# Designing a nanobody against a DUF3227 domain-containing protein

The target is a DUF3227 domain-containing protein from Candidatus Bathyarchaeota archaeon.

Target sequence: MGLVRMACGEDKEIIEVFRNVFRRVISSCLGGSVVEAVLFLLRERLRRDPFEVLWDDPKAFYSEMFRVFGDGAKVLVSVLVVGINNKYGLREDPSRLLEVMRSGQGSPDYVRSFMRRVAEVAGGE

Starting nanobody, numbered sequentially rather than by an antibody scheme: QVQLQESGGGLVQAGGSLRLSCAGSGRLSSFYNVAWFRQAPGKEREFVSSITRSDGSTVYRDSVKGRFTIARDNAANAVYLQMNSLKPEDTAVYYCAARKSLLAPNYWGQGTQVTVSS

The predicted pose of the binder on its target:
């Protein structure tokens, strides 16, 4: 009983921490105006918080990134993952994440596990 | 409110092992996670490992994966970090940290020195 309620609250906290990590890493790599432009465009097209969409439906998230940025979507995801690895000492695989997001195969569970791992390591900031 | 105390640090030769312990004045199992961080002189504090209350899942910094193991003993109200195959670059002050949620601030211990000589 308590575990179910904590998991729901935990989901929202993971999303919030991941949003903050996304902002920090993309801002550090590409600049603050880039991160704000990306988030603005994604919110406009998704009509929802982009990171809630990433949590619920990573394929839909990636599809809209691709519509806005074309091949730049792949670059953004790769910059994010490499930036996370460098900042936190992890070895997450950008190609694996991209494949899961594009194909949708195993998508919510794999992407959720990735977001959870990032939130865990970023909690020390 | 909660006080954390690390123990088990010391001087060890490269290739050796140490086991760090984190004890709390309150129940560690009530926290979202317990984690180990470390800080070498002149460097930023960095994440080493964590163990999560809900499912016991663990996360490791890549450079310690396969050498370090985090474990929780709820009966002893303690969290341990088993450090094997130690290298000079593992030399640091090791801190135990616990947090009520991912958005809450950590409670921090005082730290325990680990020195690995070549």
């Amino acid at each position: 009983m308590g575990l179910v309620r904590m998991a729901c609250g935990e989901d929202k906290e993971i999303i919030e921490v991941f949003r903050n990590v996304f902002r920090r890493v993309i801002s550090s790599c590409l600049g603050g105006s880039v991160v704000e432009a990306v988030l603005f465009l994604l919110r406009e097209r998704l009509r929802r918080d982009p990171f809630e969409v990433l949590w619920d439906d990573p394929k839909a998230f990636y599809s809209e990134m691709f519509r806005v940025f074309g091949d730049g979507a792949k670059v953004l995801v790769s910059v994010l993952v490499v930036g996370i690895n460098n900042k936190y000492g992890l070895r997450e695989d950008p190609s694996r994440l991209l494949e899961v997001m594009r194909s949708g195969q195993g998508s919510p569970d794999y992407v959720r596990s990735f977001m959870r791992r990032v939130a865990e390591v970023a909690g020390g900031e | 409110q909660v006080q954390l105390q690390e123990s088990g640090g010391g001087l060890v030769q490269a290739g050796g092992s140490l086991r760090l312990s984190c004890a709390g004045s309150g129940r560690l199992s009530s926290f979202y996670n317990v984690a180990w961080f470390r800080q070498a002189p002149g460097k930023e504090r960095e994440f080493v490992s964590s163990i999560t209350r809900s499912d016991g899942s663990t996360v490791y910094r890549d450079s310690v994966k396969g050498r370090f193991t985090i474990a929780r003993d709820n009966a002893a109200n303690a969290v341990y970090l088993q450090m094997n195959s130690l290298k000079p670059e593992d030399t640091a002050v090791y801190y135990c940290a616990a947090r009520k949620s991912l958005l809450a601030p950590n409670y921090w211990g005082q730290g325990t020195q680990v020195t690995v000589s070549s």

Every structure and binding effect described here is computed, not measured.

1. The first round makes S101I in CDR3 of the starting nanobody, our initial reference, where the serine hydrogen-bonds to target E13. Predicted affinity is lower, so the substitution is dropped. Isoleucine only grazes E13, and binder Y32 loses its hydrogen bond to target E10, although binder L102 gains contact with target V17. The lost polar contacts probably outweigh the added packing.

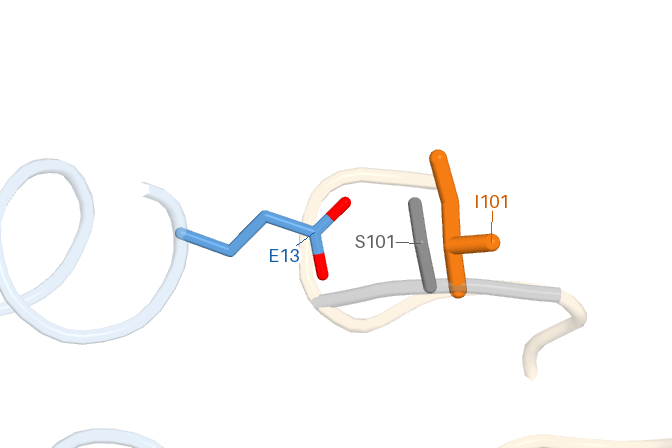
S101I beside target E13, with the old side chain in gray, the new one in orange and the target in blue. Here and below, any dashes link polar atoms that lie close in one sampled model; the description keeps to bonds found in a majority of the models.

2. Y32H replaces a CDR1 tyrosine that packs against and hydrogen-bonds to target E10 and E120. Predicted affinity is higher, and this design becomes the reference. Histidine keeps both interactions with E120 but lets go of E10. Binder L102 now reaches E120, while a few contacts elsewhere disappear. The smaller ring may fit better, but the contacts do not clearly explain the gain.

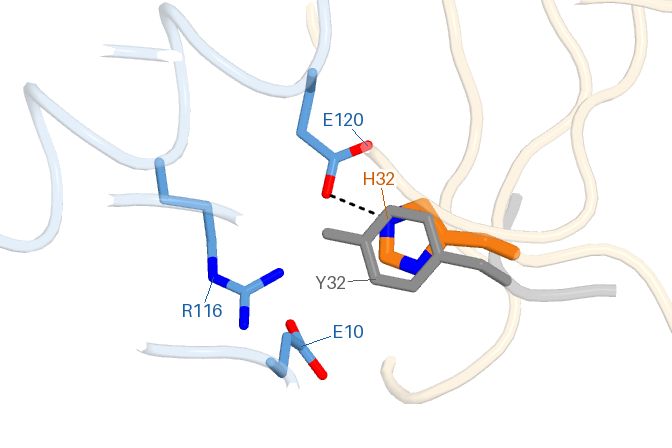
Y32H with target E10, R116 and E120.

3. In CDR3, L103 lies against E13, E16 and V17 on a target helix. With L103H, predicted affinity is lower, and leucine stays. Histidine adds a hydrogen bond to E16 but loses V17, suggesting that nonpolar contact is worth more here than an extra polar bond.

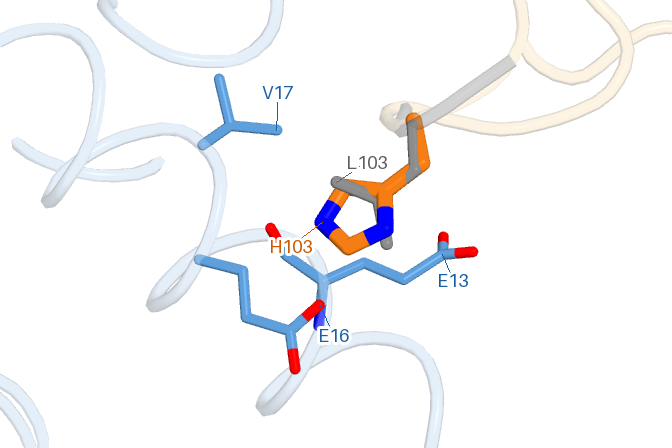
L103H with target E13, E16 and V17.

4. L103A trims the same leucine, which covers target E13, E16 and V17, to a methyl group. The result is lower predicted affinity than the reference. Alanine touches only E13, adding a backbone hydrogen bond to it, and binder H32 and L102 each lose some packing. It is probably too short to cover this patch.

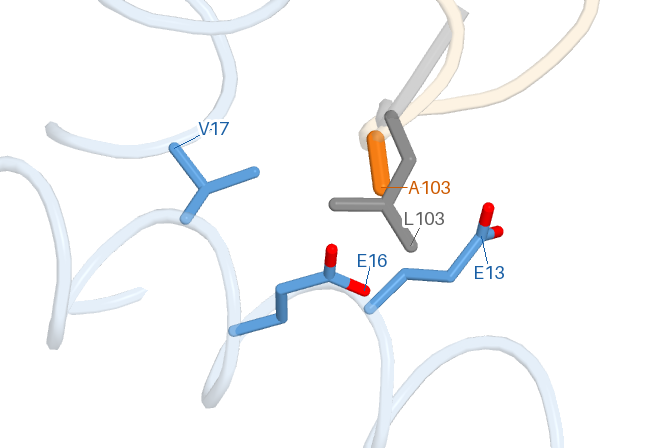
L103A beside target E13, E16 and V17.

5. L102V/L103W changes both CDR3 leucines: the first touches target E13, I14, A119 and E120, the second E13, E16 and V17. Predicted affinity is much lower, and the pair is discarded. Valine trades A119 and E120 for target E10, tryptophan keeps the leucine's partners, and both backbones hydrogen-bond to E13. Binder R99 even gains a salt bridge to E120. These contacts do not account for so large a drop, and this round cannot assign it to either substitution.

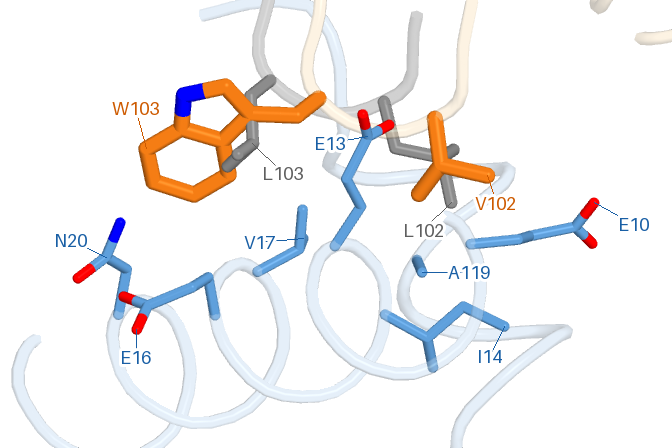
L102V/L103W with target E10, E13, I14, E16, V17, N20 and A119.

6. S101L/L102V combines the same valine with a change at binder S101, which only brushes target E13 in the current reference. Predicted affinity is about the same, so the reference stands. L101 also just brushes E13, and V102 again shifts from target A119 and E120 toward E10. Valine is tolerated in this pairing, which hints that the bulky tryptophan was the problem in round 5.

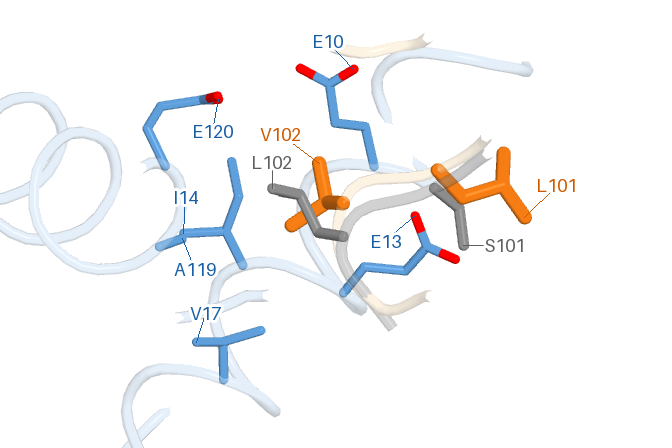
S101L/L102V with target E10, E13, I14, V17, A119 and E120.

7. L103E puts a carboxylate where the binder's leucine meets target E13, E16 and V17. This gives much lower predicted affinity and is not kept. The glutamate sits close to E13 and E16, contact with V17 is gone, and the nanobody shifts on the target. Repulsion between like charges is the likely cause.

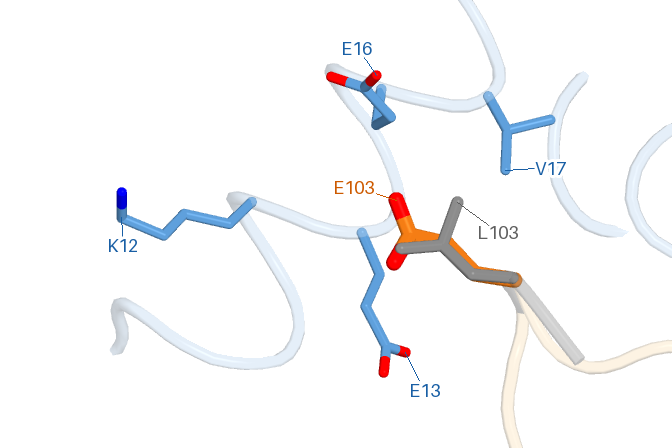
L103E with target K12, E13, E16 and V17.

8. S50Y enlarges a CDR2 serine that makes only glancing contact with target E120. Predicted affinity comes out far lower, so serine remains. Tyrosine rests against target E120 and V121, but binder T52 loses its hydrogen bond to E120 and binder V59 loses contact with V121. The ring appears to gain its contacts by crowding its neighbors.

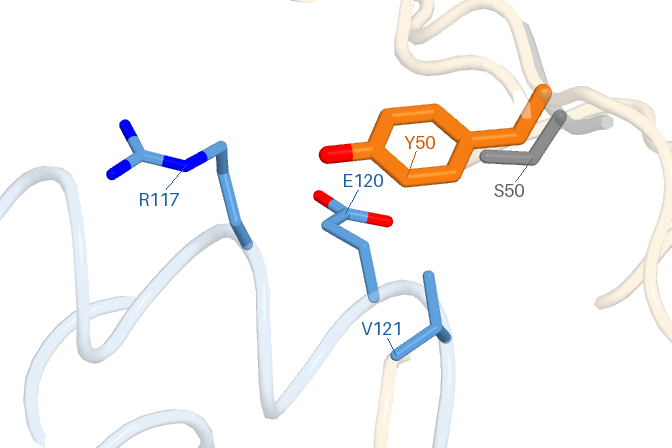
S50Y with target R117, E120 and V121.

9. In CDR1, N33 hydrogen-bonds to target E120, and N33D turns its amide into an acid. The variant has much lower predicted affinity and is set aside. Aspartate places a negative charge beside E120 in place of the hydrogen bond, and binder H32 leaves E120 for target E10. Since the side chain's size hardly changes, charge and the lost hydrogen-bond donor are probably responsible.

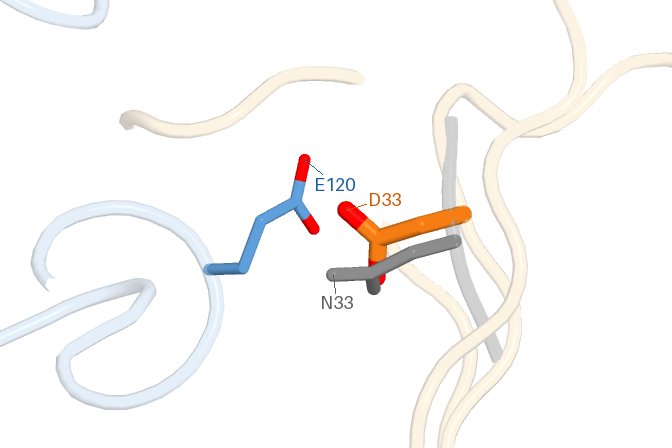
N33D beside target E120.

10. L102Y puts an aromatic ring in place of the CDR3 leucine touching target E13, I14, A119 and E120. Predicted affinity is lower, leaving the reference unchanged. Tyrosine keeps all those partners, reaches target E10, and hydrogen-bonds to target R116 and, through its backbone, E13. Binder H32 loses its packing against E120, possibly through crowding, but the contacts offer no clear explanation.

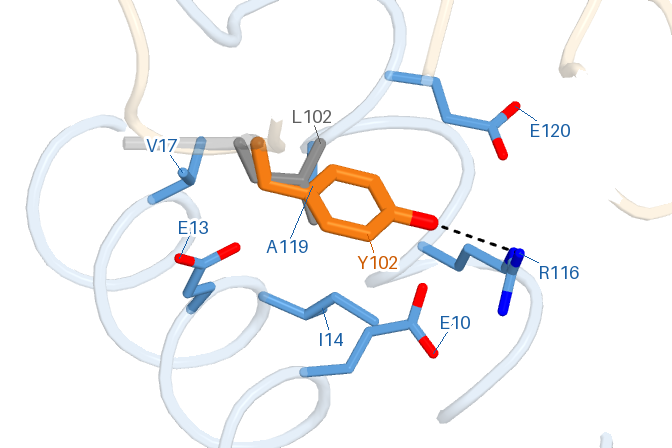
L102Y with target E10, E13, I14, V17, R116, A119 and E120.

11. R99T shortens a CDR3 arginine that hydrogen-bonds to the backbone of target A122. Predicted affinity is far lower, and arginine is retained. The variant cannot be placed reliably on the target, so its contacts are unknown. Threonine plausibly lacks both the reach and the positive charge that suit this acidic site.

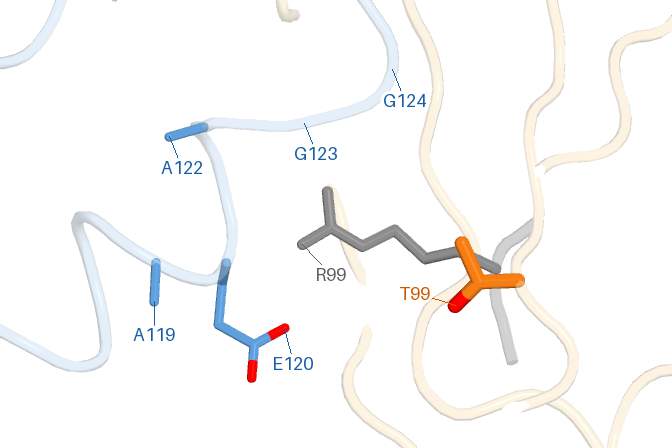
R99T laid onto the reference's pose, with target A119, E120, A122, G123 and G124.

12. S57F changes a CDR2 serine that has no consistent contact with the target. Predicted affinity is higher, and F57 joins H32 in the reference. The ring lies against target R116, R117 and E120, and binder D62 regains contact with target L90. The carbon stems of these charged target side chains probably offer a packing surface that serine left unused.

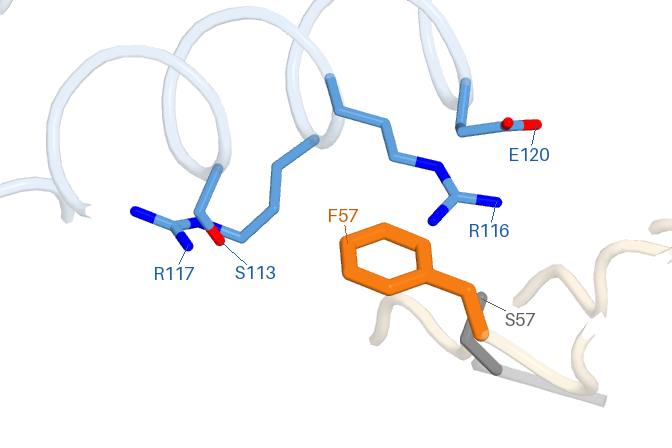
S57F with target S113, R116, R117 and E120.

13. S54K/L102P alters two loops. In CDR2, S54 skims target E10 and R116; in CDR3, L102 touches target E13, I14, A119 and E120 and makes a backbone hydrogen bond to E13. The pair gives higher predicted affinity, and both are carried forward. K54 only grazes E10, while P102 sits against E10, E13 and I14. Binder S101 and the L103 backbone gain hydrogen bonds to E13, and binder N106 gains a backbone bond to target G124, although binder T52 loses its bond to E120 and V59 its contact with target V121. Proline may steady the loop and lysine may complement the acidic surface, but their contributions cannot be separated.

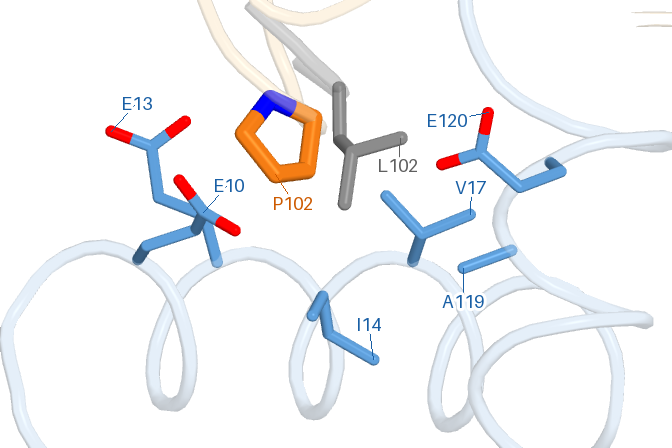
L102P with target E10, E13, I14, V17, A119 and E120.

14. V59T swaps a methyl for a hydroxyl on a CDR2 valine resting against target R117 and E120. Predicted affinity is essentially unchanged, and valine stays. Threonine keeps both partners, though binder H32 loses its packing against E120. Shape may matter more than polarity at this position.

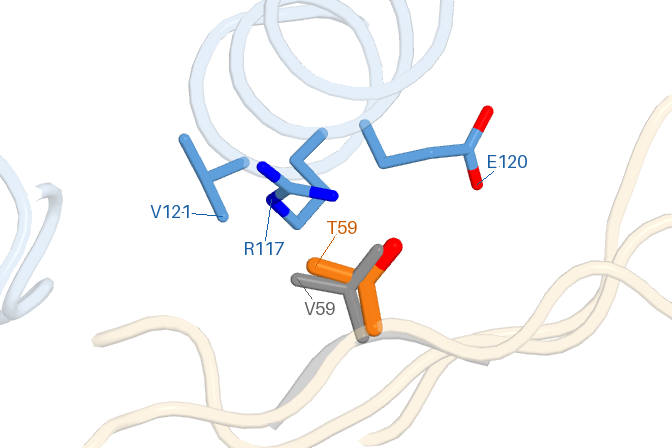
V59T with target R117, E120 and V121.

15. F57N replaces the CDR2 ring covering target R116, R117 and E120 with a small amide. Predicted affinity is much lower, so phenylalanine is kept. Asparagine hardly reaches E120, and the losses spread: binder D55 loses its salt bridge to R116, binder R61 its hydrogen bond to the target Y88 backbone, and binder H32 its packing against E120. Together with round 12, this suggests that the ring helps seat the wider interface.

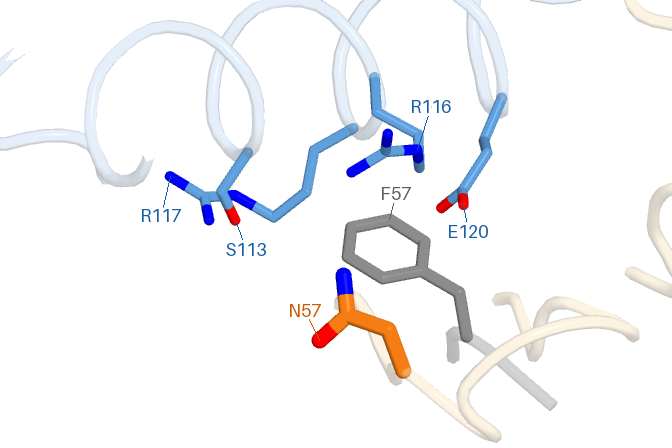
F57N with target S113, R116, R117 and E120.

16. S101D introduces an acid where the CDR3 serine hydrogen-bonds to target E13. Predicted affinity is far lower, and the substitution is dropped. No reliable bound arrangement emerges, but a likely explanation is that aspartate repels the glutamate to which serine donated a hydrogen bond.

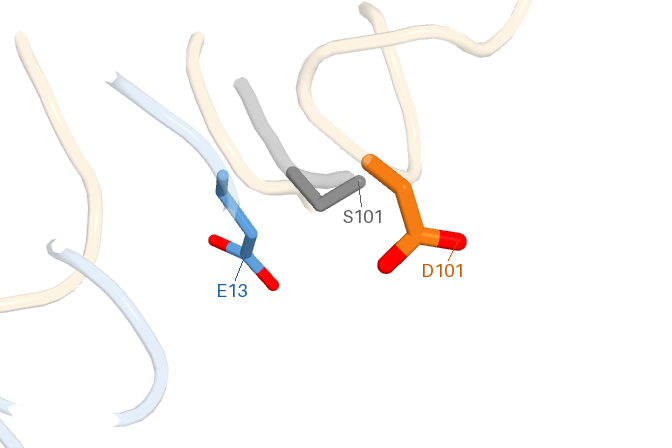
S101D beside target E13.

The best design is the one from round 13. It carries Y32H/S54K/S57F/L102P, and its predicted affinity is much higher than that of the starting nanobody.

Final sequence: QVQLQESGGGLVQAGGSLRLSCAGSGRLSSFHNVAWFRQAPGKEREFVSSITRKDGFTVYRDSVKGRFTIARDNAANAVYLQMNSLKPEDTAVYYCAARKSPLAPNYWGQGTQVTVSS

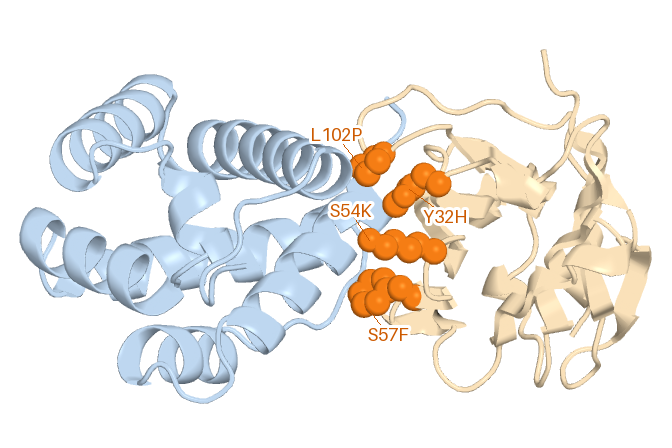
The final complex, with the target in pale blue, the binder in pale orange and side chains that differ from the start as orange spheres.

The predictions favor a binder that meets this target's glutamates with hydrogen-bond donors: H32, N33 and a small S50 around target E120, and S101 and the L103 backbone at target E13. They also favor well-fitted nonpolar side chains, with phenylalanine at binder position 57 across target R116, R117 and E120, and leucine at 103 reaching target V17. A compact proline at 102 does well, though it was tried only alongside K54.

A long, positive R99 appears important for reaching the target's C-terminal backbone. Framework residues F47, R61 and D62 complete the modelled interface at target V121 and Y88 to R91, but were never varied.

The predictions argue against acids at binder positions 33, 101 and 103, all of which face target glutamates. They also disfavor tyrosine at 50 or 102, isoleucine at 101, histidine and probably tryptophan at 103, and smaller side chains at 57, 99 or 103. Extra contacts alone do not ensure higher predicted affinity: a side chain seems to do best when it suits the local charge and fills the available space without crowding its neighbors.